# Antibody Recognition of the Pam3 Baseplate Plug Protein: Side-Chain Swaps Across the Interface

The site poses a mixed chemical problem. Its strands present asparagine, glutamine and aspartate beside valine, isoleucine and tyrosine, while the neighbouring loops bring glycines, exposed backbone and several acidic side chains. A binder has to cover the greasy patches without stranding the polar groups between them.

The target is the gp18 domain-containing plug protein of the cyanophage Pam3 baseplate, and the binder is an antibody Fv with a heavy chain (H:) and a light chain (L:). Every structure, contact and binding effect described here is a computational prediction, not a laboratory measurement.

Target sequence: MQIIPFKEPAQWQEQIELDNQTFVLSFRWNAMNEYWVMDILTRDLVPIILGIKVVANYNLTSQYVNDGKPTGDIVCQNIIGGEGKIQRLDMGEVTELIYYSLGEFA

Starting binder: VH: QVQLQQPGAELVKPGASVKMSCKASGYTSSFSLDTWVKQRPGQGLEWIGDIYTKYGTANYNEKFKSKATLTVDTSSSTAYMQLRSLTSEDSAVYYCARLVVKKRYSATIEDYWGQGTSVTVSS VL: DIVLTQSPVSLAVSLGQRATISCRASESVMLPYVAYMYWYQQKPGQAPKLLIYRGSNLASGIPARFSGSGSRTDFTLTIHPVEADDVATYYCQQRVNGKATFGGGTKLEIK

Backbone model:
């Protein structure tokens, strides 16, 4: 498994290697409805999946069938145990974002 | 070094309320989860509820939802539990604990416990 | 609520031997891939102390002779070798979906 780094600004992006493929993850805080939105793009910024709501204790990507998505799972999980709602500054404190490779939990 | 201070004993009458404190000292982390646990004499541990110190949002065991209220005062680093409508079934030791997340390459958890408050409900 | 059933209720183990304590959950404590299962030690007259967090992770300052294993619904605390200082009651706890429950406890004695 691989920890996906998370940052404090309300909008930011990062390039990351997931199972030897390069992706760009883009994050923005929806202040009106109070949740993070994640977009997954190719290294060339071509959209793969847009508008993923970040919810704790949930596999964020398993429900999508989009071509080119990461083969594993991106999961937001509570560090101790808790509910699925996430405050803007919770990442790294209350919750963490983890990538699990395909078959890691067969 | 985190230390949690609880009052040692509370003697109360049936039907009354009691509010007990759990004061943290030596705290070095901005995030923690405070948990409250009941233990009657000779019996096991019972989870009452949790409260995140940063937000003051509490989660309760359904059994205790009408009995207990959890609050925090972040300025004094003190958690509180109020028990209401006391009966002899509420006579127990009540522990507070603080679960602290250490921020490194992977999240690790440390726990700190108060010594417990012994509540006696007698007529 | 997730019910945790510990077995045995009590056990006696000779010094230097292995103690095995089981905790069975009424439903999975994985969410989705993390086991939110915890083990606590409580010596008489003392507050509980965390031994194992999230299934198998050893808490800070806990000797390596304590270990946790298992997944989904079946979890085990193992103490090997057992020492005199290990006389205590042991509790499992789950923390799935922000609500916790404890097992009934297992009392360990030296034979």
């Amino acid at each position: 498994m691989q920890i996906i780094p998370f940052k404090e600004p309300a909008q930011w992006q990062e390039q990351i290697e997931l199972d030897n493929q390069t992706f760009v993850l883009s994050f923005r805080w929806n202040a009106m409805n109070e949740y993070w939105v994640m977009d997954i793009l190719t290294r060339d910024l071509v959209p793969i999946i847009l508008g993923i709501k970040v919810v704790a204790n949930y596999n964020l990507t398993s429900q999508y069938v989009n071509d080119g998505k990461p083969t594993g799972d991106i999961v937001c999980q509570n560090i101790i145990g808790g509910e699925g709602k996430i405050q803007r500054l919770d990442m790294g404190e209350v919750t963490e974002l983890i990538y699990y490779s395909l078959g890691e939990f067969a | 070094q985190v230390q949690l201070q609880q009052p040692g004993a509370e003697l109360v009458k049936p039907g009354a309320s009691v509010k007990m404190s759990c004061k943290a000292s030596g705290y070095t982390s901005s995030f923690s989860l405070d948990t409250w646990v009941k233990q009657r004499p000779g019996q096991g541990l019972e989870w009452i509820g949790d409260i995140y110190t940063k937000y003051g949002t509490a989660n309760y065991n359904e059994k205790f939802k009408s009995k207990a209220t959890l609050t925090v005062d972040t300025s004094s680093s003190t958690a509180y539990m109020q028990l209401r409508s006391l009966t002899s079934e509420d006579s127990a030791v009540y522990y507070c604990a603080r679960l602290v997340v250490k921020k490194r390459y992977s999240a690790t958890i440390e726990d700190y416990w108060g010594q417990g408050t012994s509540v006696t409900v007698s007529s | 609520d997730i019910v945790l059933t510990q077995s045995p209720v009590s056990l006696a183990v000779s010094l230097g031997q292995r103690a095995t304590i089981s905790c069975r959950a009424s439903e999975s404590v994985m969410l989705p891939y993390v086991a939110y299962m915890y083990w606590y030690q409580q010596k008489p007259g003392q507050a509980p102390k965390l031994l194992i967090y999230r299934g198998s992770n050893l808490a800070s300052g806990i000797p390596a002779r304590f270990s946790g294993s298992g997944s989904r619904t079946d979890f085990t605390l193992t103490i090997h070798p057992v020492e005199a200082d290990d006389v205590a009651t042991y509790y499992c706890q789950q923390r799935v979906n922000g609500k916790a429950t404890f097992g009934g406890g297992t009392k360990l004695e030296i034979k």

Numbering runs sequentially along each chain, not by an antibody scheme. Residues prefixed H: or L: belong to the binder; those without a prefix belong to the target. Each candidate is compared with the incumbent, the best design so far, which at first is the starting binder.

## Light-chain loops L3 and L1

The first candidate carries the swap L: arginine 95 to lysine. In the incumbent, L:Arg95, in the L3 loop, lies against the target's Ile80. In the lysine variant, the binder's predicted hold on the target is essentially unchanged, and the incumbent stays. L:Lys95 gives up the Ile80 contact but forms a backbone-to-backbone hydrogen bond with Gly82, while H:Tyr52 loses its contact with Val94. The swap preserves positive charge, which may be part of why so little changes.

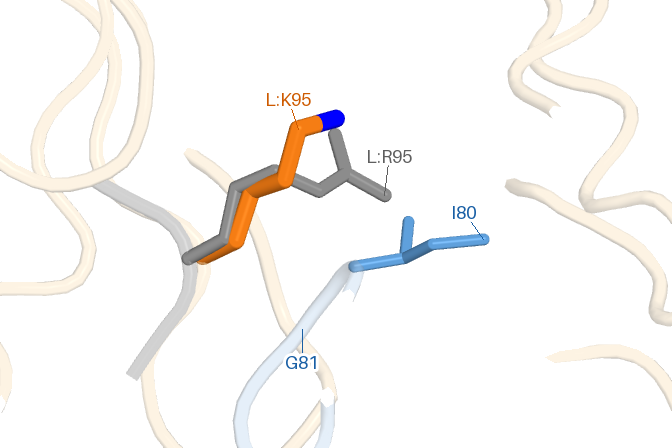
Close-up of L: arginine 95 to lysine near target residues Ile80 and Gly81, with the old side chain gray, the new one orange and the target's residues blue. Here and below, any dashes link polar atoms that lie close in one sampled model; the text counts only contacts that most of the models share.

The next candidate is L: leucine 31 to arginine, in the L1 loop, where L:Leu31 rests on the target's Asn57. The substitution is predicted to be neutral with respect to affinity for the target, so the incumbent is retained. L:Arg31 still covers Asn57, and its backbone gains a hydrogen bond to Gln77. Asn57 is polar and uncharged, so it plausibly accepts either a greasy or a charged neighbour.

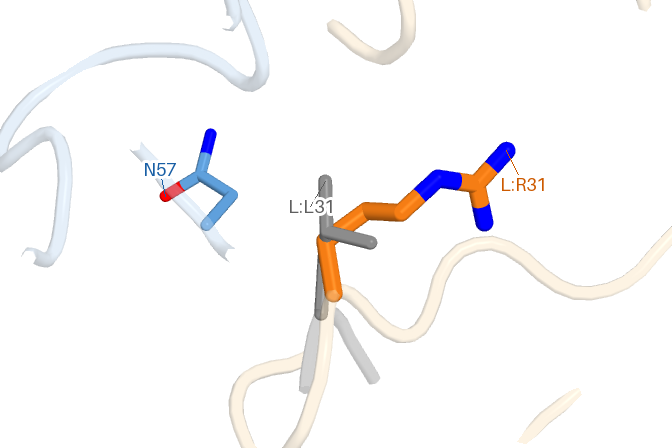
Close-up of L: leucine 31 to arginine near target residue Asn57.

## Heavy-chain loop H1, with a partner in H3

Attention moves to H: phenylalanine 31 to valine. H:Phe31, in the H1 loop, lies against the target's Glu93 and Val94. Effect on predicted affinity: none of note expected, and the incumbent remains. H:Val31 keeps both contacts despite its smaller size, which suggests that a modest nonpolar side chain is enough here.

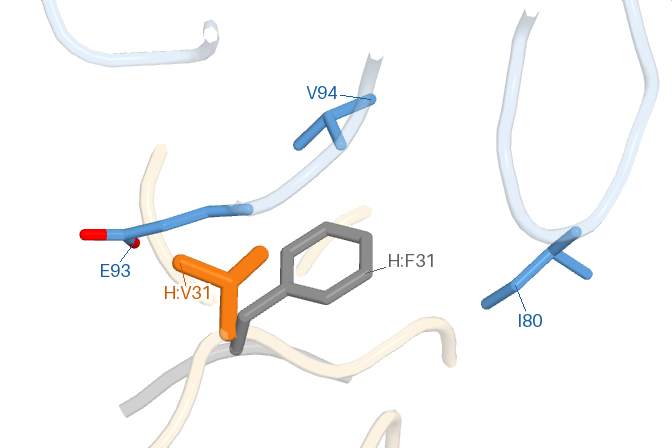
Close-up of H: phenylalanine 31 to valine near target residues Ile80, Glu93 and Val94.

One position along is H: serine 32 to glycine. H:Ser32 makes no steady contact with the target. In this computational screen, the glycine swap is predicted to leave binding about where it was, and the incumbent is kept. H:Gly32 makes no steady contact either, so the likely reason is simply that there is no direct interaction to lose.

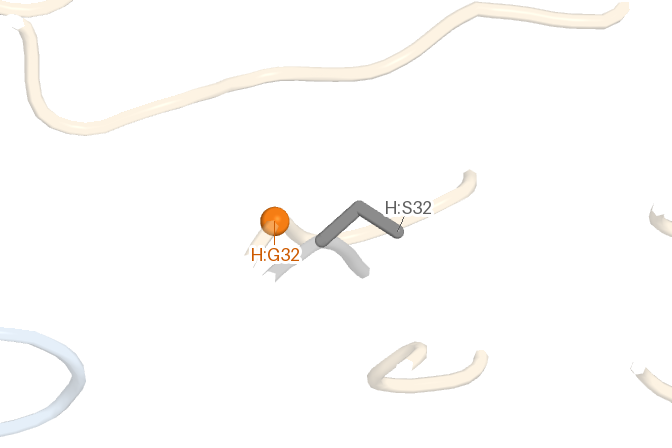
Close-up of H: serine 32 to glycine, with no target residue close enough to be drawn.

The same loop then carries H: phenylalanine 31 to tyrosine, again replacing a ring that covers the target's Glu93 and Val94. With tyrosine in place, predicted target binding is preserved but not improved, and the incumbent stands. H:Tyr31 holds both contacts, adds Leu89, and makes a side-chain hydrogen bond to the backbone of Leu89. Meanwhile, H:Tyr52 loses its contact with Val94, a loss that may offset the gain.

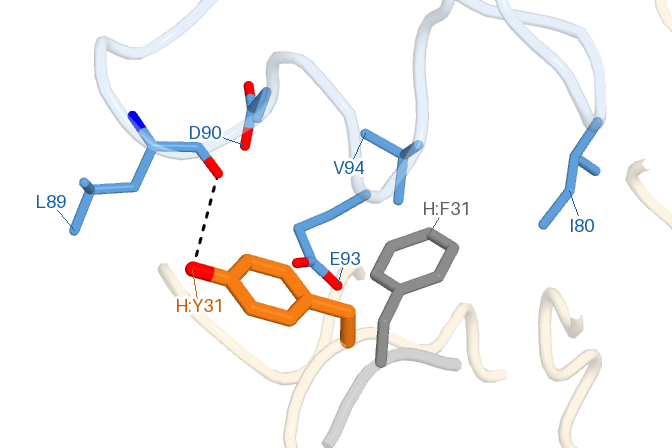
Close-up of H: phenylalanine 31 to tyrosine near target residues Ile80, Leu89, Asp90, Glu93 and Val94.

A double candidate pairs H: phenylalanine 31 to tyrosine with H: alanine 107 to arginine. H:Phe31 covers Glu93 and Val94 as before, while H:Ala107, in the H3 loop, only grazes the target's Ile79 and Glu96. Placed in the incumbent, the pair leaves predicted binding roughly where it was and is not carried forward. H:Tyr31 still lies on Glu93 and Val94, this time without the hydrogen bond to Leu89. H:Arg107 reaches Met1, Ile3 and Glu96 and forms a salt bridge with Glu96. The contacts do not explain why such an apparent gain brings no predicted benefit.

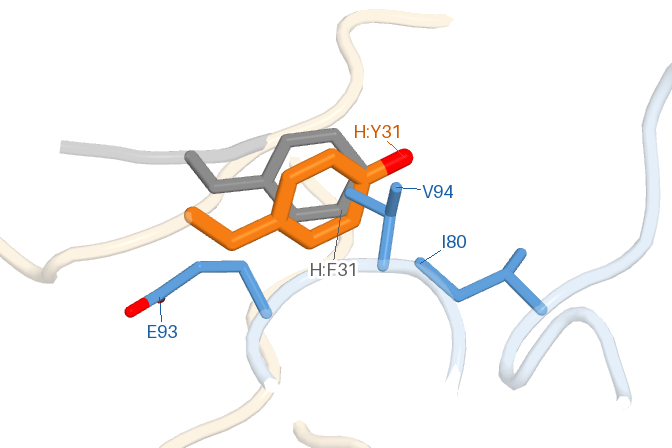
Close-up of H: phenylalanine 31 to tyrosine in the double candidate, near target residues Ile80, Glu93 and Val94.

## H1 and L1 changed together

Two swaps now fall on opposite chains: H: phenylalanine 31 to serine and L: tyrosine 36 to lysine. H:Phe31 covers Glu93 and Val94. L:Tyr36 lies against the target's Asn78, Ile80 and Gly81, and its side chain hydrogen-bonds to the backbone of Asn78. In this variant, the binder's predicted hold on the target is far weaker, and the incumbent stays. Neither new side chain can be placed reliably, so there are no new contacts to interpret. Both swaps remove an aromatic ring, which probably matters, but the pair does not show which loss does the damage.

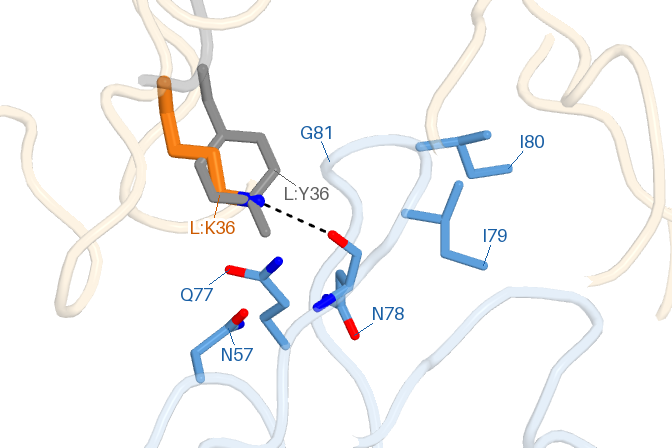
Close-up of L: tyrosine 36 to lysine near target residues Asn57, Gln77, Asn78, Ile79, Ile80 and Gly81.

Another cross-chain pair joins H: phenylalanine 31 to isoleucine with L: proline 32 to serine. H:Phe31 makes its usual contacts with Glu93 and Val94, and L:Pro32 rests on the target's Asn57 and Val75. The double substitution is predicted to reduce affinity for the target greatly, so it is dropped.

H:Ile31 retains both contacts. L:Ser32 exchanges its nonpolar contacts for a side-chain hydrogen bond to the backbone of Asn59. Nearby, L:Tyr33 loses its hydrogen bond to Asn59, and L:Tyr36 comes away from Asn78 and Ile80. L:Arg54 gains a hydrogen bond to Gln77 and L:Arg95 a contact with Gly81. Suspicion falls on serine, whose small polar side chain covers less nonpolar surface, but neither swap is tested alone.

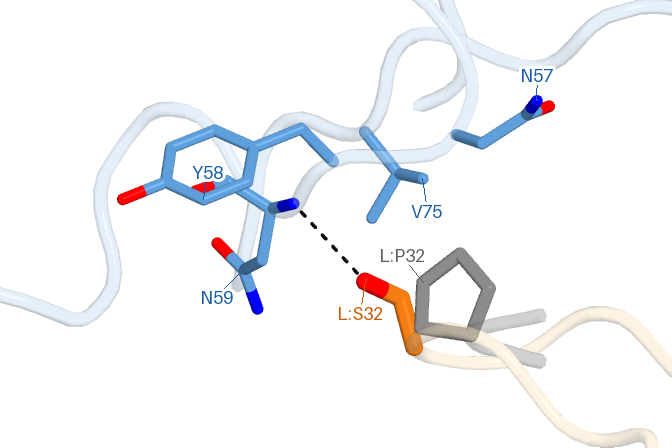
Close-up of L: proline 32 to serine near target residues Asn57, Tyr58, Asn59 and Val75.

## The centre of L1

Next comes L: valine 34 to methionine. L:Val34 lies against the target's Gln77. Effect on predicted affinity: beneficial, by a plain margin, and the methionine variant becomes the incumbent. L:Met34 still covers Gln77. Elsewhere, H:Val101 reaches Glu93, H:Tyr105 reaches Ile3 and L:Pro32 reaches Gln77, although H:Phe31 loses Glu93. Methionine's longer nonpolar side chain may fill this space better, but its own contact list does not change, so the explanation is incomplete.

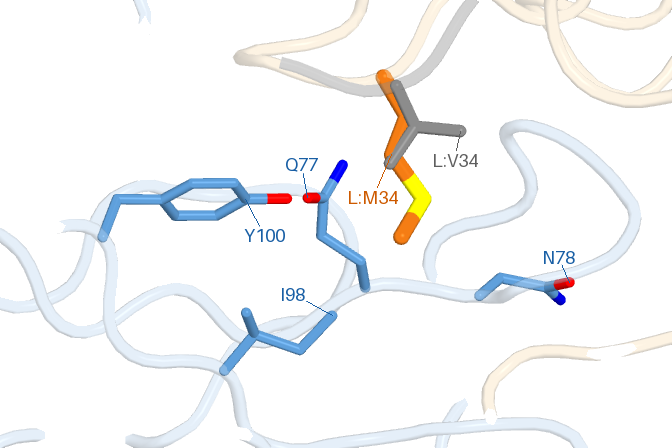
Close-up of L: valine 34 to methionine near target residues Gln77, Asn78, Ile98 and Tyr100.

With L:Met34 in place, the neighbouring swap is L: tyrosine 33 to phenylalanine. L:Tyr33 hydrogen-bonds to the target's Asn59 and Asp73, and its ring lies against Asp73, Val75, Tyr100 and Phe105. In this computational screen, the change is predicted to leave binding nearly unchanged, and the incumbent is kept. L:Phe33 loses both hydrogen bonds but preserves all four ring contacts. The aromatic surface therefore seems to matter more here than the hydroxyl.

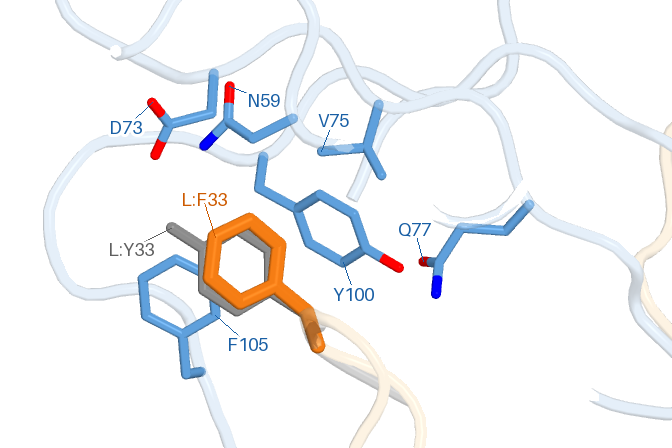
Close-up of L: tyrosine 33 to phenylalanine near target residues Asn59, Asp73, Val75, Gln77, Tyr100 and Phe105.

## Heavy-chain loop H3

Two swaps enter H3 together: H: valine 101 to proline and H: alanine 107 to leucine. H:Val101 lies against the target's Ile79 and Glu93, while H:Ala107 has only marginal contact with Ile3, Ile79 and Glu96. With both in place, predicted target binding is plainly enhanced, and the pair joins L:Met34 in the incumbent.

H:Pro101 keeps its earlier contacts and adds Val94; H:Leu107 covers Met1, Ile3 and Glu96. H:Arg104 also reaches Glu93, and the backbone of H:Ser106 hydrogen-bonds to Glu96, while L:Tyr33 loses Asp73. Added nonpolar coverage is a reasonable explanation, but the credit cannot be divided between proline and leucine.

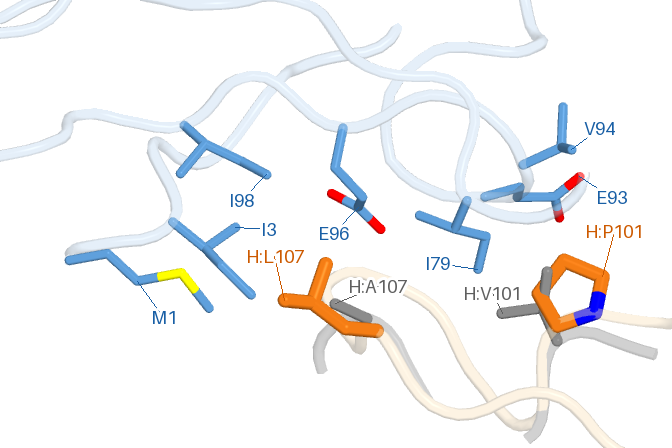
Close-up of H: valine 101 to proline and H: alanine 107 to leucine near target residues Met1, Ile3, Ile79, Glu93, Val94, Glu96 and Ile98.

## Loops L3 and H2 at the acidic loops

In L3, the candidate is L: asparagine 97 to histidine. L:Asn97 touches the target's Gly82 only lightly. Placed in the incumbent, histidine leaves predicted binding about where it was, so asparagine stays. L:His97 hydrogen-bonds to Glu83 and lies against it, and H:Phe31 gains contact with Ile80. These additions look favourable, yet the contacts do not show why they fail to register as a gain.

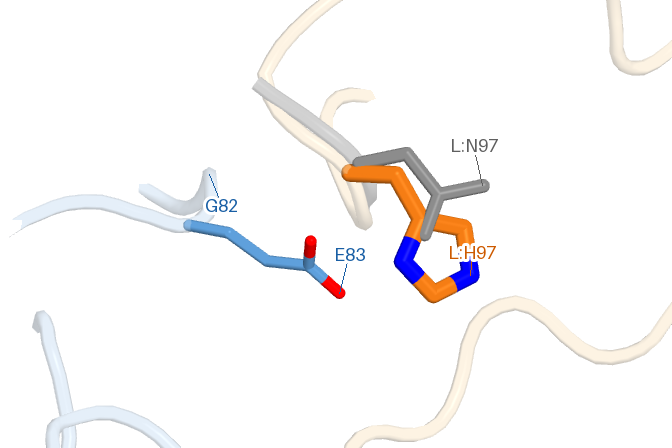
Close-up of L: asparagine 97 to histidine near target residues Gly82 and Glu83.

In H2, the swap is H: tyrosine 55 to arginine. H:Tyr55 lies against the target's Gln87. In the arginine variant, the binder's predicted hold on the target is much the same, and the incumbent remains. H:Arg55 keeps Gln87 and forms salt bridges with Glu83 and Asp90. H:Phe31 also gains Glu93, and H:Tyr52 a hydrogen bond to Asn78. Opposite charges attract, but the cost of stripping water from them may cancel the benefit.

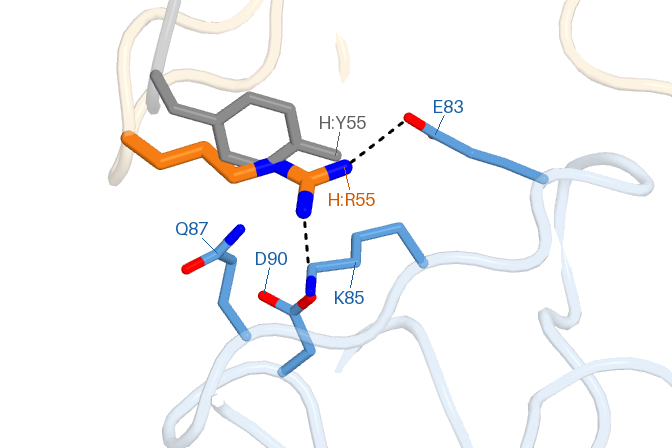
Close-up of H: tyrosine 55 to arginine near target residues Glu83, Lys85, Gln87 and Asp90.

## Back to H1 and the tip of L1

H1 returns with H: leucine 33 to tyrosine. H:Leu33 has only slight contact with the target's Ile80. The substitution is predicted to enhance affinity for the target by a plain margin, and it becomes part of the incumbent. H:Tyr33 hydrogen-bonds to Asn78 and covers Ile80, Gly82 and Val94. H:Phe31 gains Leu89 and Glu93 but loses Val94; H:Tyr52 gains a hydrogen bond to Asp90, and H:Arg104 loses Gly92. The larger aromatic side chain, with its polar hydroxyl, probably suits this mix of nonpolar and polar neighbours better than leucine.

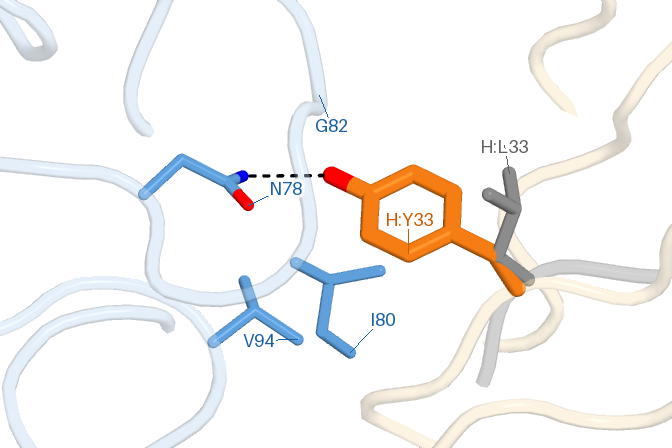
Close-up of H: leucine 33 to tyrosine near target residues Asn78, Ile80, Gly82 and Val94.

L: leucine 31 to arginine now reappears in this changed setting. L:Leu31 covers the target's Asn57, and its backbone hydrogen-bonds to Gln77. Effect on predicted affinity: no clear change expected, so leucine is kept. L:Arg31 retains the backbone bond but loses Asn57. L:Tyr36 compensates in part, covering Asn57 and hydrogen-bonding to Gln77. Against that, L:Pro32 loses Gln77, L:Met34 loses Ile79, and L:Asn97 loses a hydrogen bond to Asn57. These mixed changes are consistent with a neutral result.

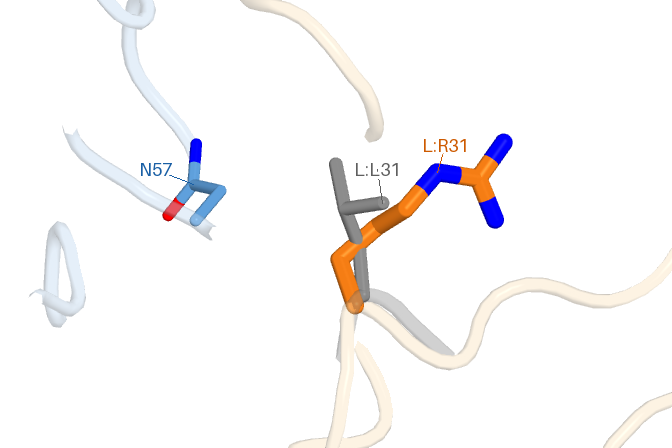
Close-up of L: leucine 31 to arginine near target residue Asn57.

## The complete interface

The best design overall combines L:Met34, H:Pro101, H:Leu107 and H:Tyr33. It is predicted to bind far better than the starting binder, with a confidently modelled interface.

Final binder: VH: QVQLQQPGAELVKPGASVKMSCKASGYTSSFSYDTWVKQRPGQGLEWIGDIYTKYGTANYNEKFKSKATLTVDTSSSTAYMQLRSLTSEDSAVYYCARLVPKKRYSLTIEDYWGQGTSVTVSS VL: DIVLTQSPVSLAVSLGQRATISCRASESVMLPYMAYMYWYQQKPGQAPKLLIYRGSNLASGIPARFSGSGSRTDFTLTIHPVEADDVATYYCQQRVNGKATFGGGTKLEIK

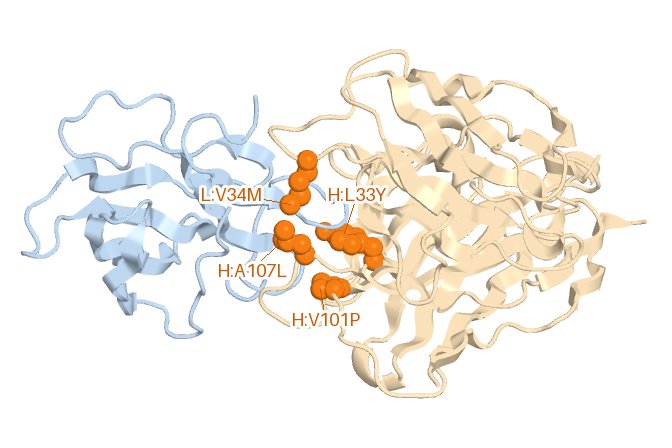
The whole final complex, with the target pale blue, the binder pale orange and the side chains that differ from the start shown as orange spheres.

## What this target wants from a binder

The predictions favor nonpolar and aromatic side chains over the strands and the Ile79–Ile80 stretch. At H:33, tyrosine is preferred to leucine, joining broad contact to a hydrogen bond with Asn78. At L:34, methionine is preferred to valine. At L:33, an aromatic ring is the feature to keep, since phenylalanine does about as well as tyrosine.

In H3, proline at 101 and leucine at 107 are favored as a pair, with leucine covering Met1 and Ile3. Arginine at 107 reaches the same area and pairs with Glu96, but shows no predicted gain when tested alongside H:Tyr31. Added charge is likewise no sure route to improvement at H:55, even with acidic partners in reach.

Some positions are forgiving: H:31 accepts phenylalanine, valine or tyrosine, L:31 leucine or arginine, L:95 arginine or lysine, and L:97 asparagine or histidine. The clearest caution concerns L1. Keeping L:Pro32 and L:Tyr36 is prudent, because serine and lysine there appear in the two sharply weaker candidates. Each came with a change at H:31, however, so the blame remains shared.